The site on this calmodulin-binding protein from Spongiactinospora posed a mixed chemical problem. Small hydrophobic side chains lay among histidines and charged residues, mostly on loops, so a binder had to cover nonpolar surface while accommodating the polar groups beside it. All structures and binding effects described here came from computation rather than experiment.

Target sequence: MRRIAGRAGAALAAVVLAGTLAPPAQAEVKAYFEFEYPPNAGKWVIKLVEPAKIQHARDLLSGATNADPHVKGWIVKVRAPHNDKWSWHYDPHSITFIARGSRSCDAPPAEVERRLAEVGDTFLPGRIWCPRRSRILREVR

The binder was a nanobody of 113 residues, with the starting sequence: DVQLVESGGGLVQPGGSLRLSCAASESPIIDDIMAWYRQGPGEQRELVAVIDSKGSTDYADSVKGRFTISRDNAKNMVYLLMSNLRPEDTAVYYCNRIGENPWGQGTQVTVSS

Structure prediction before any mutation:
């Protein structure tokens, strides 16, 4: 098997066309990651849908970075299959990685569940959840 | 893959109503969580309304009580009924399965004072 690194466009006549130079794999369009709120205050799963954020999550897991280890996002009050322990999930398009969440959007996942009706009103203003102790655990299927 | 096309936008006076439509083709959406998002001038896209496969709904607080999301699985359609429209509802509205890419063209809603 031949690999032609760095020469994709110059392929004069390559035509040289025989075996397959497969196109580069498409950027990953979605991936799922489990987080926890230590100690023993619950776990949840997020769906990431942007390649840069997926790579950041993988870099946190591998130790390639320790920057921005926490998550923030908007709470959707319907159950999603990837997060089916809870009656809610993050809107995948709203998720960001942050260095530290504010106290006003911090809570363990069980408190979010218990107070779901209050989310966006007296609890978690703006529907933003930014669990300050969140920790990425693993990529999941 | 599903193809989604938004329609029904237009120019409307404050207090008016519009119904947006989202036509899905190439795949059924009956098992999907469907959503409407909007993006106003210079703003980030924000989630407006959600409906799951069982008909359970959720809304952004800014539209609650004024907007209604619904679905017709037999027609492979999602709708957004917008009532009591305000100038701040001016945006391009997008339909998608929640947390999916890419985005369609959207449909422009303009609420002119």
């Amino acid at each position: 098997m031949r690999r032609i690194a760095g020469r994709a466009g110059a392929a004069l006549a390559a035509v040289v066309l025989a075996g397959t130079l497969a196109p580069p794999a498409q950027a990953e369009v979605k991936a799922y990651f489990e987080f926890e709120y230590p100690p023993n205050a619950g776990k949840w799963v997020i769906k990431l849908v942007e390649p840069a954020k997926i790579q950041h999550a993988r870099d946190l897991l591998s130790g390639a970075t320790n920057a921005d280890p926490h998550v923030k996002g908007w709470i959707v009050k319907v159950r999603a299959p990837h997060n089916d322990k809870w009656s809610w999930h993050y809107d995948p398009h709203s998720i960001t990685f942050i260095a530290r969440g504010s106290r006003s959007c911090d809570a363990p996942p069980a408190e979010v569940e218990r107070r779901l009706a209050e989310v966006g009103d007296t609890f978690l203003p703006g529907r933003i959840w930014c669990p300050r102790r969140s920790r990425i655990l693993r990529e999941v299927r | 893959d599903v193809q989604l096309v938004e329609s029904g936008g237009g120019l409307v006076q404050p207090g008016g109503s519009l119904r947006l439509s989202c036509a899905a083709s190439e795949s059924p959406i009956i098992d999907d969580i469907m959503a409407w998002y909007r993006q106003g001038p210079g703003e980030q896209r924000e989630l407006v309304a959600v409906i799951d496969s069982k008909g359970s709904t959720d809304y952004a607080d800014s539209v609650k009580g004024r907007f209604t999301i619904s679905r017709d699985n037999a027609k492979n359609m999602v709708y957004l009924l917008m009532s009591n429209l305000r100038p701040e509802d001016t945006a391009v509205y997008y339909c998608n399965r929640i947390g999916e890419n890419p985005w369609g063209q959207g449909t422009q809603v303009t609420v002119s004072s």

Residues are numbered sequentially along each chain, not by an antibody scheme. Each trial altered the parent sequence, meaning the best design up to that point.

## Trial 1: position 33

With valine in place of Ile33 in the binder's CDR1, predicted affinity declined sharply. Isoleucine had rested against target Val78 and Ala80, whereas the variant could not be placed reliably. Valine is one carbon shorter and may have left that nonpolar patch poorly covered.

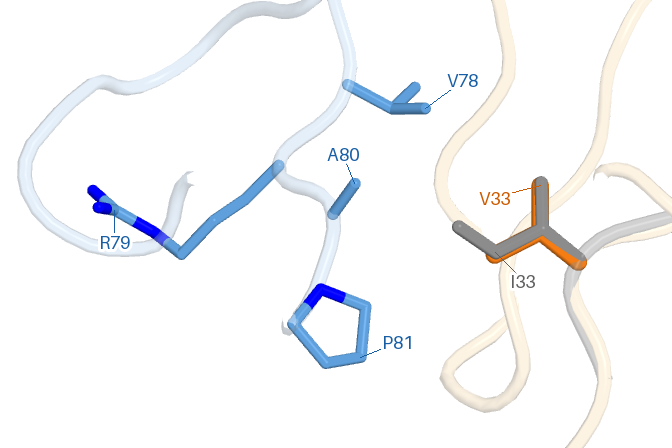
Valine (orange) in place of Ile33 (gray), overlaid on the parent pose, with target Val78, Arg79, Ala80 and Pro81 (blue). Each close-up shows one of several predicted models, with close polar atoms joined by dashes; the text goes by what most predictions agree on, which may be fewer bonds.

## Trial 2: position 58

With leucine in place of Asp58 in CDR2, the modelled interaction was greatly weakened. Aspartate had lain against target Lys77, hydrogen-bonded to its backbone and formed a salt bridge with target Arg127. Leucine can make neither polar interaction, which probably explains why no dependable binding mode emerged.

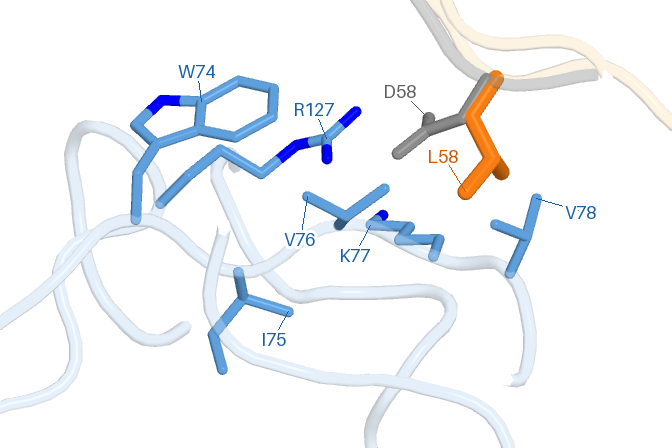
Leucine in place of Asp58, overlaid on the parent pose, with target Trp74 to Val78 and Arg127.

## Trial 3: position 50

The variant with isoleucine in place of Val50 in CDR2 was predicted to perform far worse than the parent sequence. Both side chains touched target Val76 and Val78, but binder Ile98 lost contact with Val76, and binder Lys64 came near the similarly charged target Arg127. The extra bulk may have disturbed a close fit.

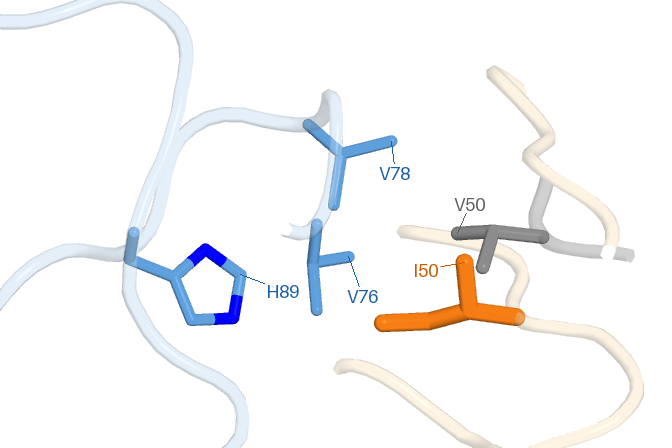
Isoleucine in place of Val50, with target Val76, Val78 and His89.

## Trial 4: positions 99 and 101

Asparagine in place of Gly99 and serine in place of Asn101 were evaluated together, and predicted binding was much weaker. In the parent's CDR3, the Gly99 backbone had hydrogen-bonded to target Lys47, and Asn101 to the backbone of target Val49. The variant's placement was uncertain, and neither change could be blamed individually.

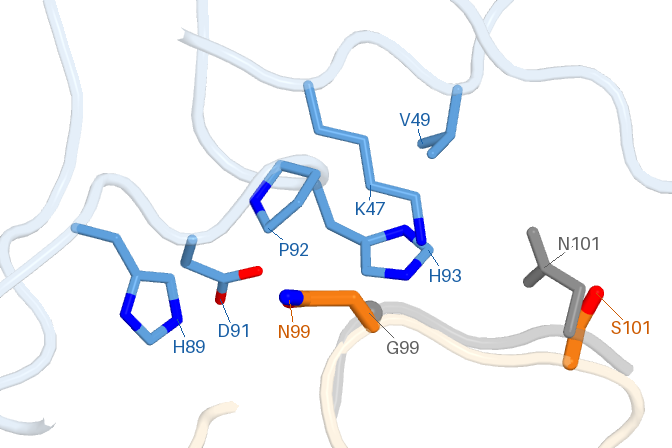
Asparagine in place of Gly99 and serine in place of Asn101, with target residues including Lys47, Val49 and His93.

## Trial 5: position 33

With threonine in place of Ile33, computed affinity declined. Packing against target Val78 and Ala80 gave way to a hydrogen bond with the backbone of target Arg79. Binder Ile98 traded its contact with target Val76 for a backbone bond to target Lys47, and binder Glu100 lost its bond to target His93. Together with the valine result, this suggested that shorter side chains could not replace isoleucine's packing.

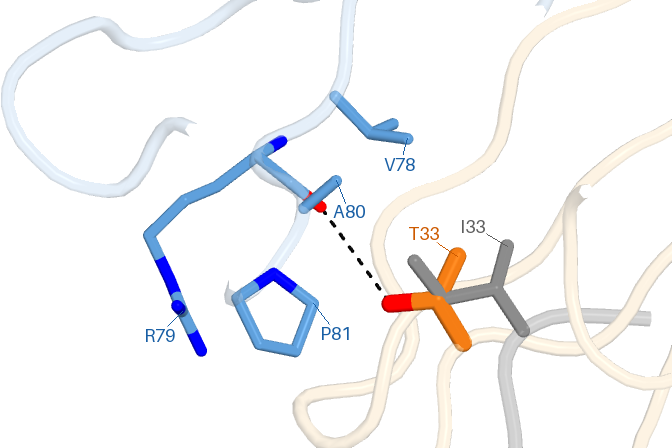
Threonine in place of Ile33, with target Val78 to Pro81.

## Trial 6: position 56

With valine in place of Ser56 in CDR2, the predicted interaction was strengthened. Serine had only grazed target Val78, while valine packed against it, plausibly burying more nonpolar surface. The change was carried forward.

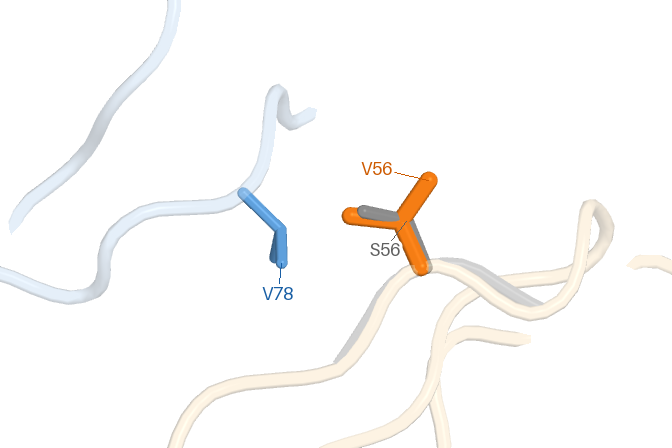
Valine in place of Ser56, with target Val78.

## Trial 7: position 31

The variant with leucine in place of Asp31 in CDR1 was computed to perform better than the parent sequence. Neither residue made a lasting contact with the target, so the contacts did not explain the gain. Leu31 entered the parent sequence.

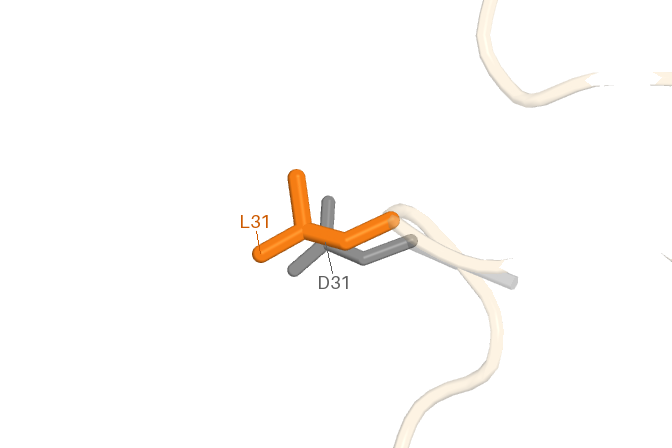
Leucine in place of Asp31, with no target residue near enough to show.

## Trial 8: position 52

Glycine in place of Asp52 in CDR2 gave a binder expected to bind far more weakly than the parent sequence. Aspartate had only brushed target Val78, yet the variant had no reliable position on the target. So light a contact hardly explained the loss, although glycine's flexibility may have loosened the loop.

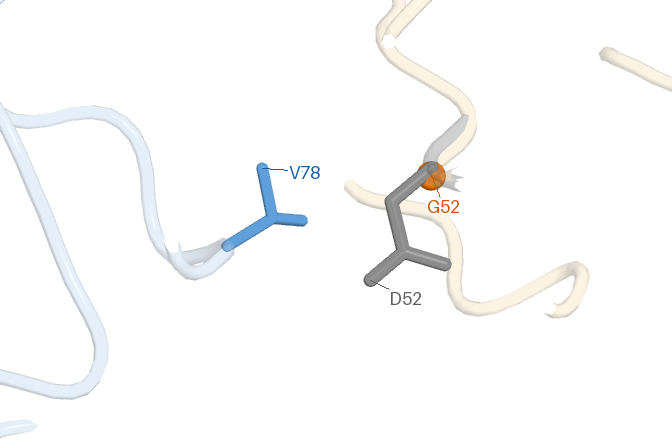
Glycine in place of Asp52, overlaid on the parent pose, with target Val78.

## Trial 9: positions 31 and 98

With aspartate in place of Leu31 and glutamine in place of Ile98, predicted affinity improved. Position 31 still had no steady partner. In CDR3, position 98 exchanged packing against target Val76 for a hydrogen bond from its own backbone to target Lys47.

The binder also shifted. Its Gly99 backbone switched from target Lys47 to His93, its framework Asp61 formed a salt bridge with target Arg127, and its Glu100 met target Lys30. The benefit may have come from this wider rearrangement. Both changes were kept, restoring the original Asp31.

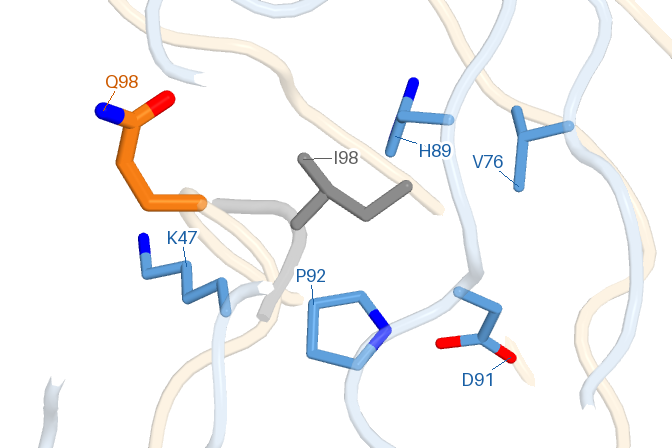
Glutamine in place of Ile98, with target residues including Lys47, Val76 and His89.

## Trial 10: position 31

With leucine again in place of Asp31, the modelled interaction was preserved. Neither residue engaged the target steadily, and the parent sequence kept aspartate. Because position 31 made little difference in this background, the preceding gain probably belonged to Gln98.

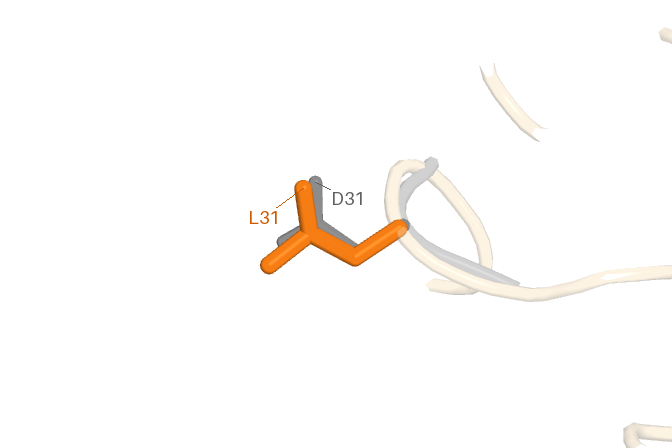
Leucine in place of Asp31, with no target residue within drawing range.

## Trial 11: positions 99 and 102

The variant with tyrosine in place of Gly99 and arginine in place of Pro102 was predicted to outperform the parent sequence. Tyr99 retained the backbone bond to target His93, added a hydrogen bond to target His89, and lay against both histidines and target Pro92. Position 102 had no persistent contact before or after. Binder Asn101 gained packing with target Val49, while binder Val50 and Val56 left target Val78, and binder Glu100 left target Lys30.

An aromatic ring with a hydroxyl suits a surface of histidine and proline, but tyrosine's share of the gain was not separated from arginine's. Both changes were carried forward.

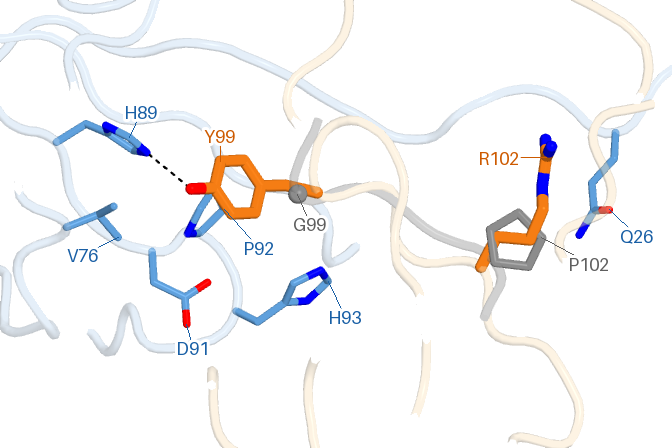
Tyrosine in place of Gly99 and arginine in place of Pro102, with target residues including His89, Pro92 and His93.

## Trial 12: positions 33 and 99

Leucine in place of Ile33 and serine in place of Tyr99 were evaluated together, and computed binding was far weaker than for the parent sequence. Leucine kept the contact with target Ala80. Serine lost tyrosine's contacts with target His89, Pro92 and His93, and its backbone bonded to target Lys30 instead. Among other shifts, binder Val50 and Val56 returned to target Val78 as binder Asp52 left it. Loss of the ring was a plausible cause, though leucine's different branching may also have mattered.

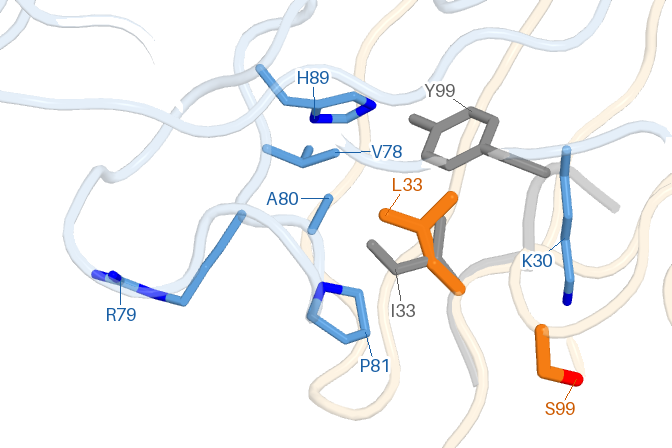
Serine in place of Tyr99 and leucine in place of Ile33, with the parent overlaid on the new pose, near target residues including Lys30, Ala80 and His89.

## Trial 13: position 59

With phenylalanine in place of Tyr59 in CDR2, predicted affinity held steady. Both residues bonded to target Arg127 through their backbone, so the hydroxyl appeared dispensable. The parent sequence retained tyrosine.

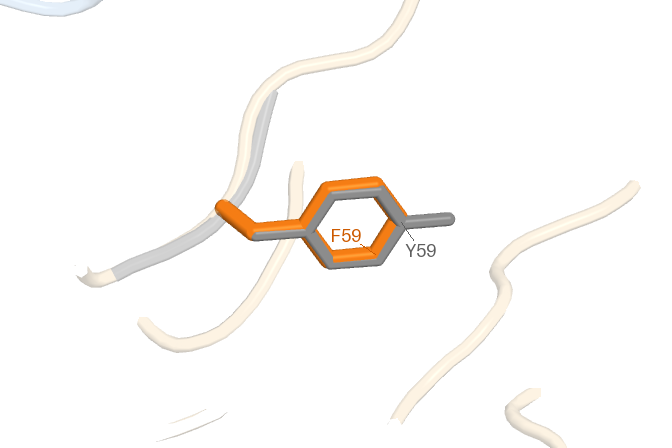
Phenylalanine in place of Tyr59, with no target residue close enough to show.

## Trial 14: positions 98 and 102

With glutamate in place of Gln98 and proline in place of Arg102, the computed interaction was essentially preserved. Glu98 kept the backbone bond to target Lys47 and added a salt bridge to it. Binder Glu100 paired with target Lys30, and binder Val56 replaced Asp52 against target Val78. However, target His93 lost its packing with binder Tyr99 and its bond to the Glu100 backbone. Gains and losses may have cancelled, and neither change was kept.

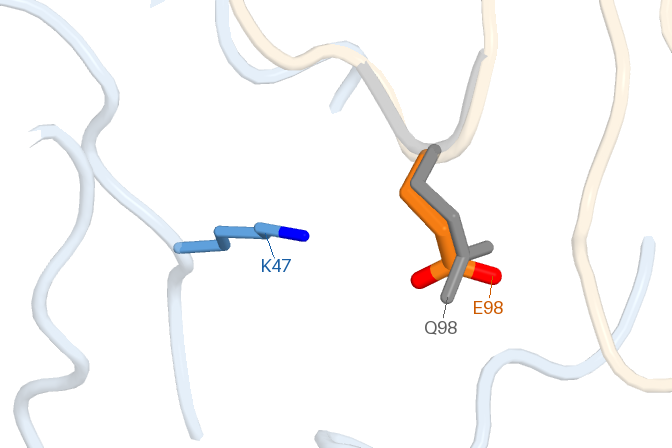
Glutamate in place of Gln98, with target Lys47.

## Trial 15: position 58

Leucine in place of Asp58, retried in the current parent sequence, was predicted to perform far worse. Aspartate had still engaged target Lys77 and Arg127, and without it the binder again could not be placed with confidence. The intervening changes apparently had not relieved the need for this polar anchor.

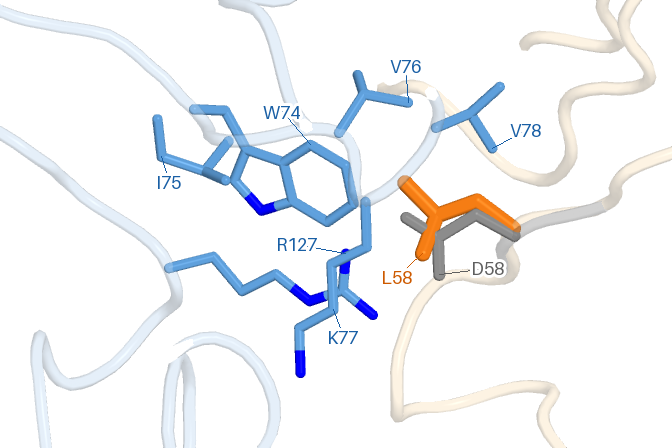
Leucine in place of Asp58, superimposed on the parent pose, with target residues including Lys77 and Arg127.

## The resulting design

The best design came from trial 11. It carried valine in place of Ser56, glutamine in place of Ile98, tyrosine in place of Gly99 and arginine in place of Pro102. Its interface was modelled confidently, and its predicted binding was far better than that of the starting sequence.

Final sequence: DVQLVESGGGLVQPGGSLRLSCAASESPIIDDIMAWYRQGPGEQRELVAVIDSKGVTDYADSVKGRFTISRDNAKNMVYLLMSNLRPEDTAVYYCNRQYENRWGQGTQVTVSS

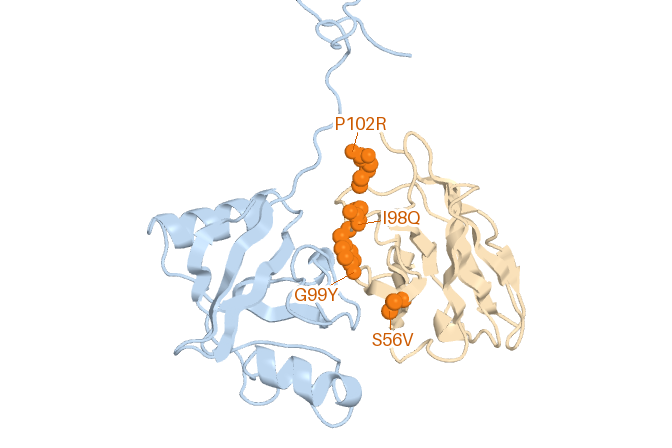
The final complex, with the target pale blue, the binder pale orange and side chains that differ from the start as orange spheres.

## What the target favored

The predictions favored aspartate at binder position 58, engaging target Lys77 and Arg127, with binder Asp61 and the backbone of position 59 also holding that arginine. They favored closely sized hydrophobic residues, with binder Ile33 on target Ala80 and binder Val50 on target Val76. Valine at 56 helped when introduced, although its contact did not persist. In CDR3, they favored glutamine at 98 and, alongside Arg102, tyrosine at 99 against target His89, Pro92 and His93. The binder's framework Tyr37, Leu47 and Trp103 together covered target Trp74, Asp91 and His93 but were never varied.

The predictions argued against leucine at 58, shorter side chains at 33, isoleucine at 50 and glycine at 52. Asparagine and serine at 99 also fared poorly, though each only in a paired change. Extra salt bridges brought no predicted gain when contacts with target His93 were lost at the same time.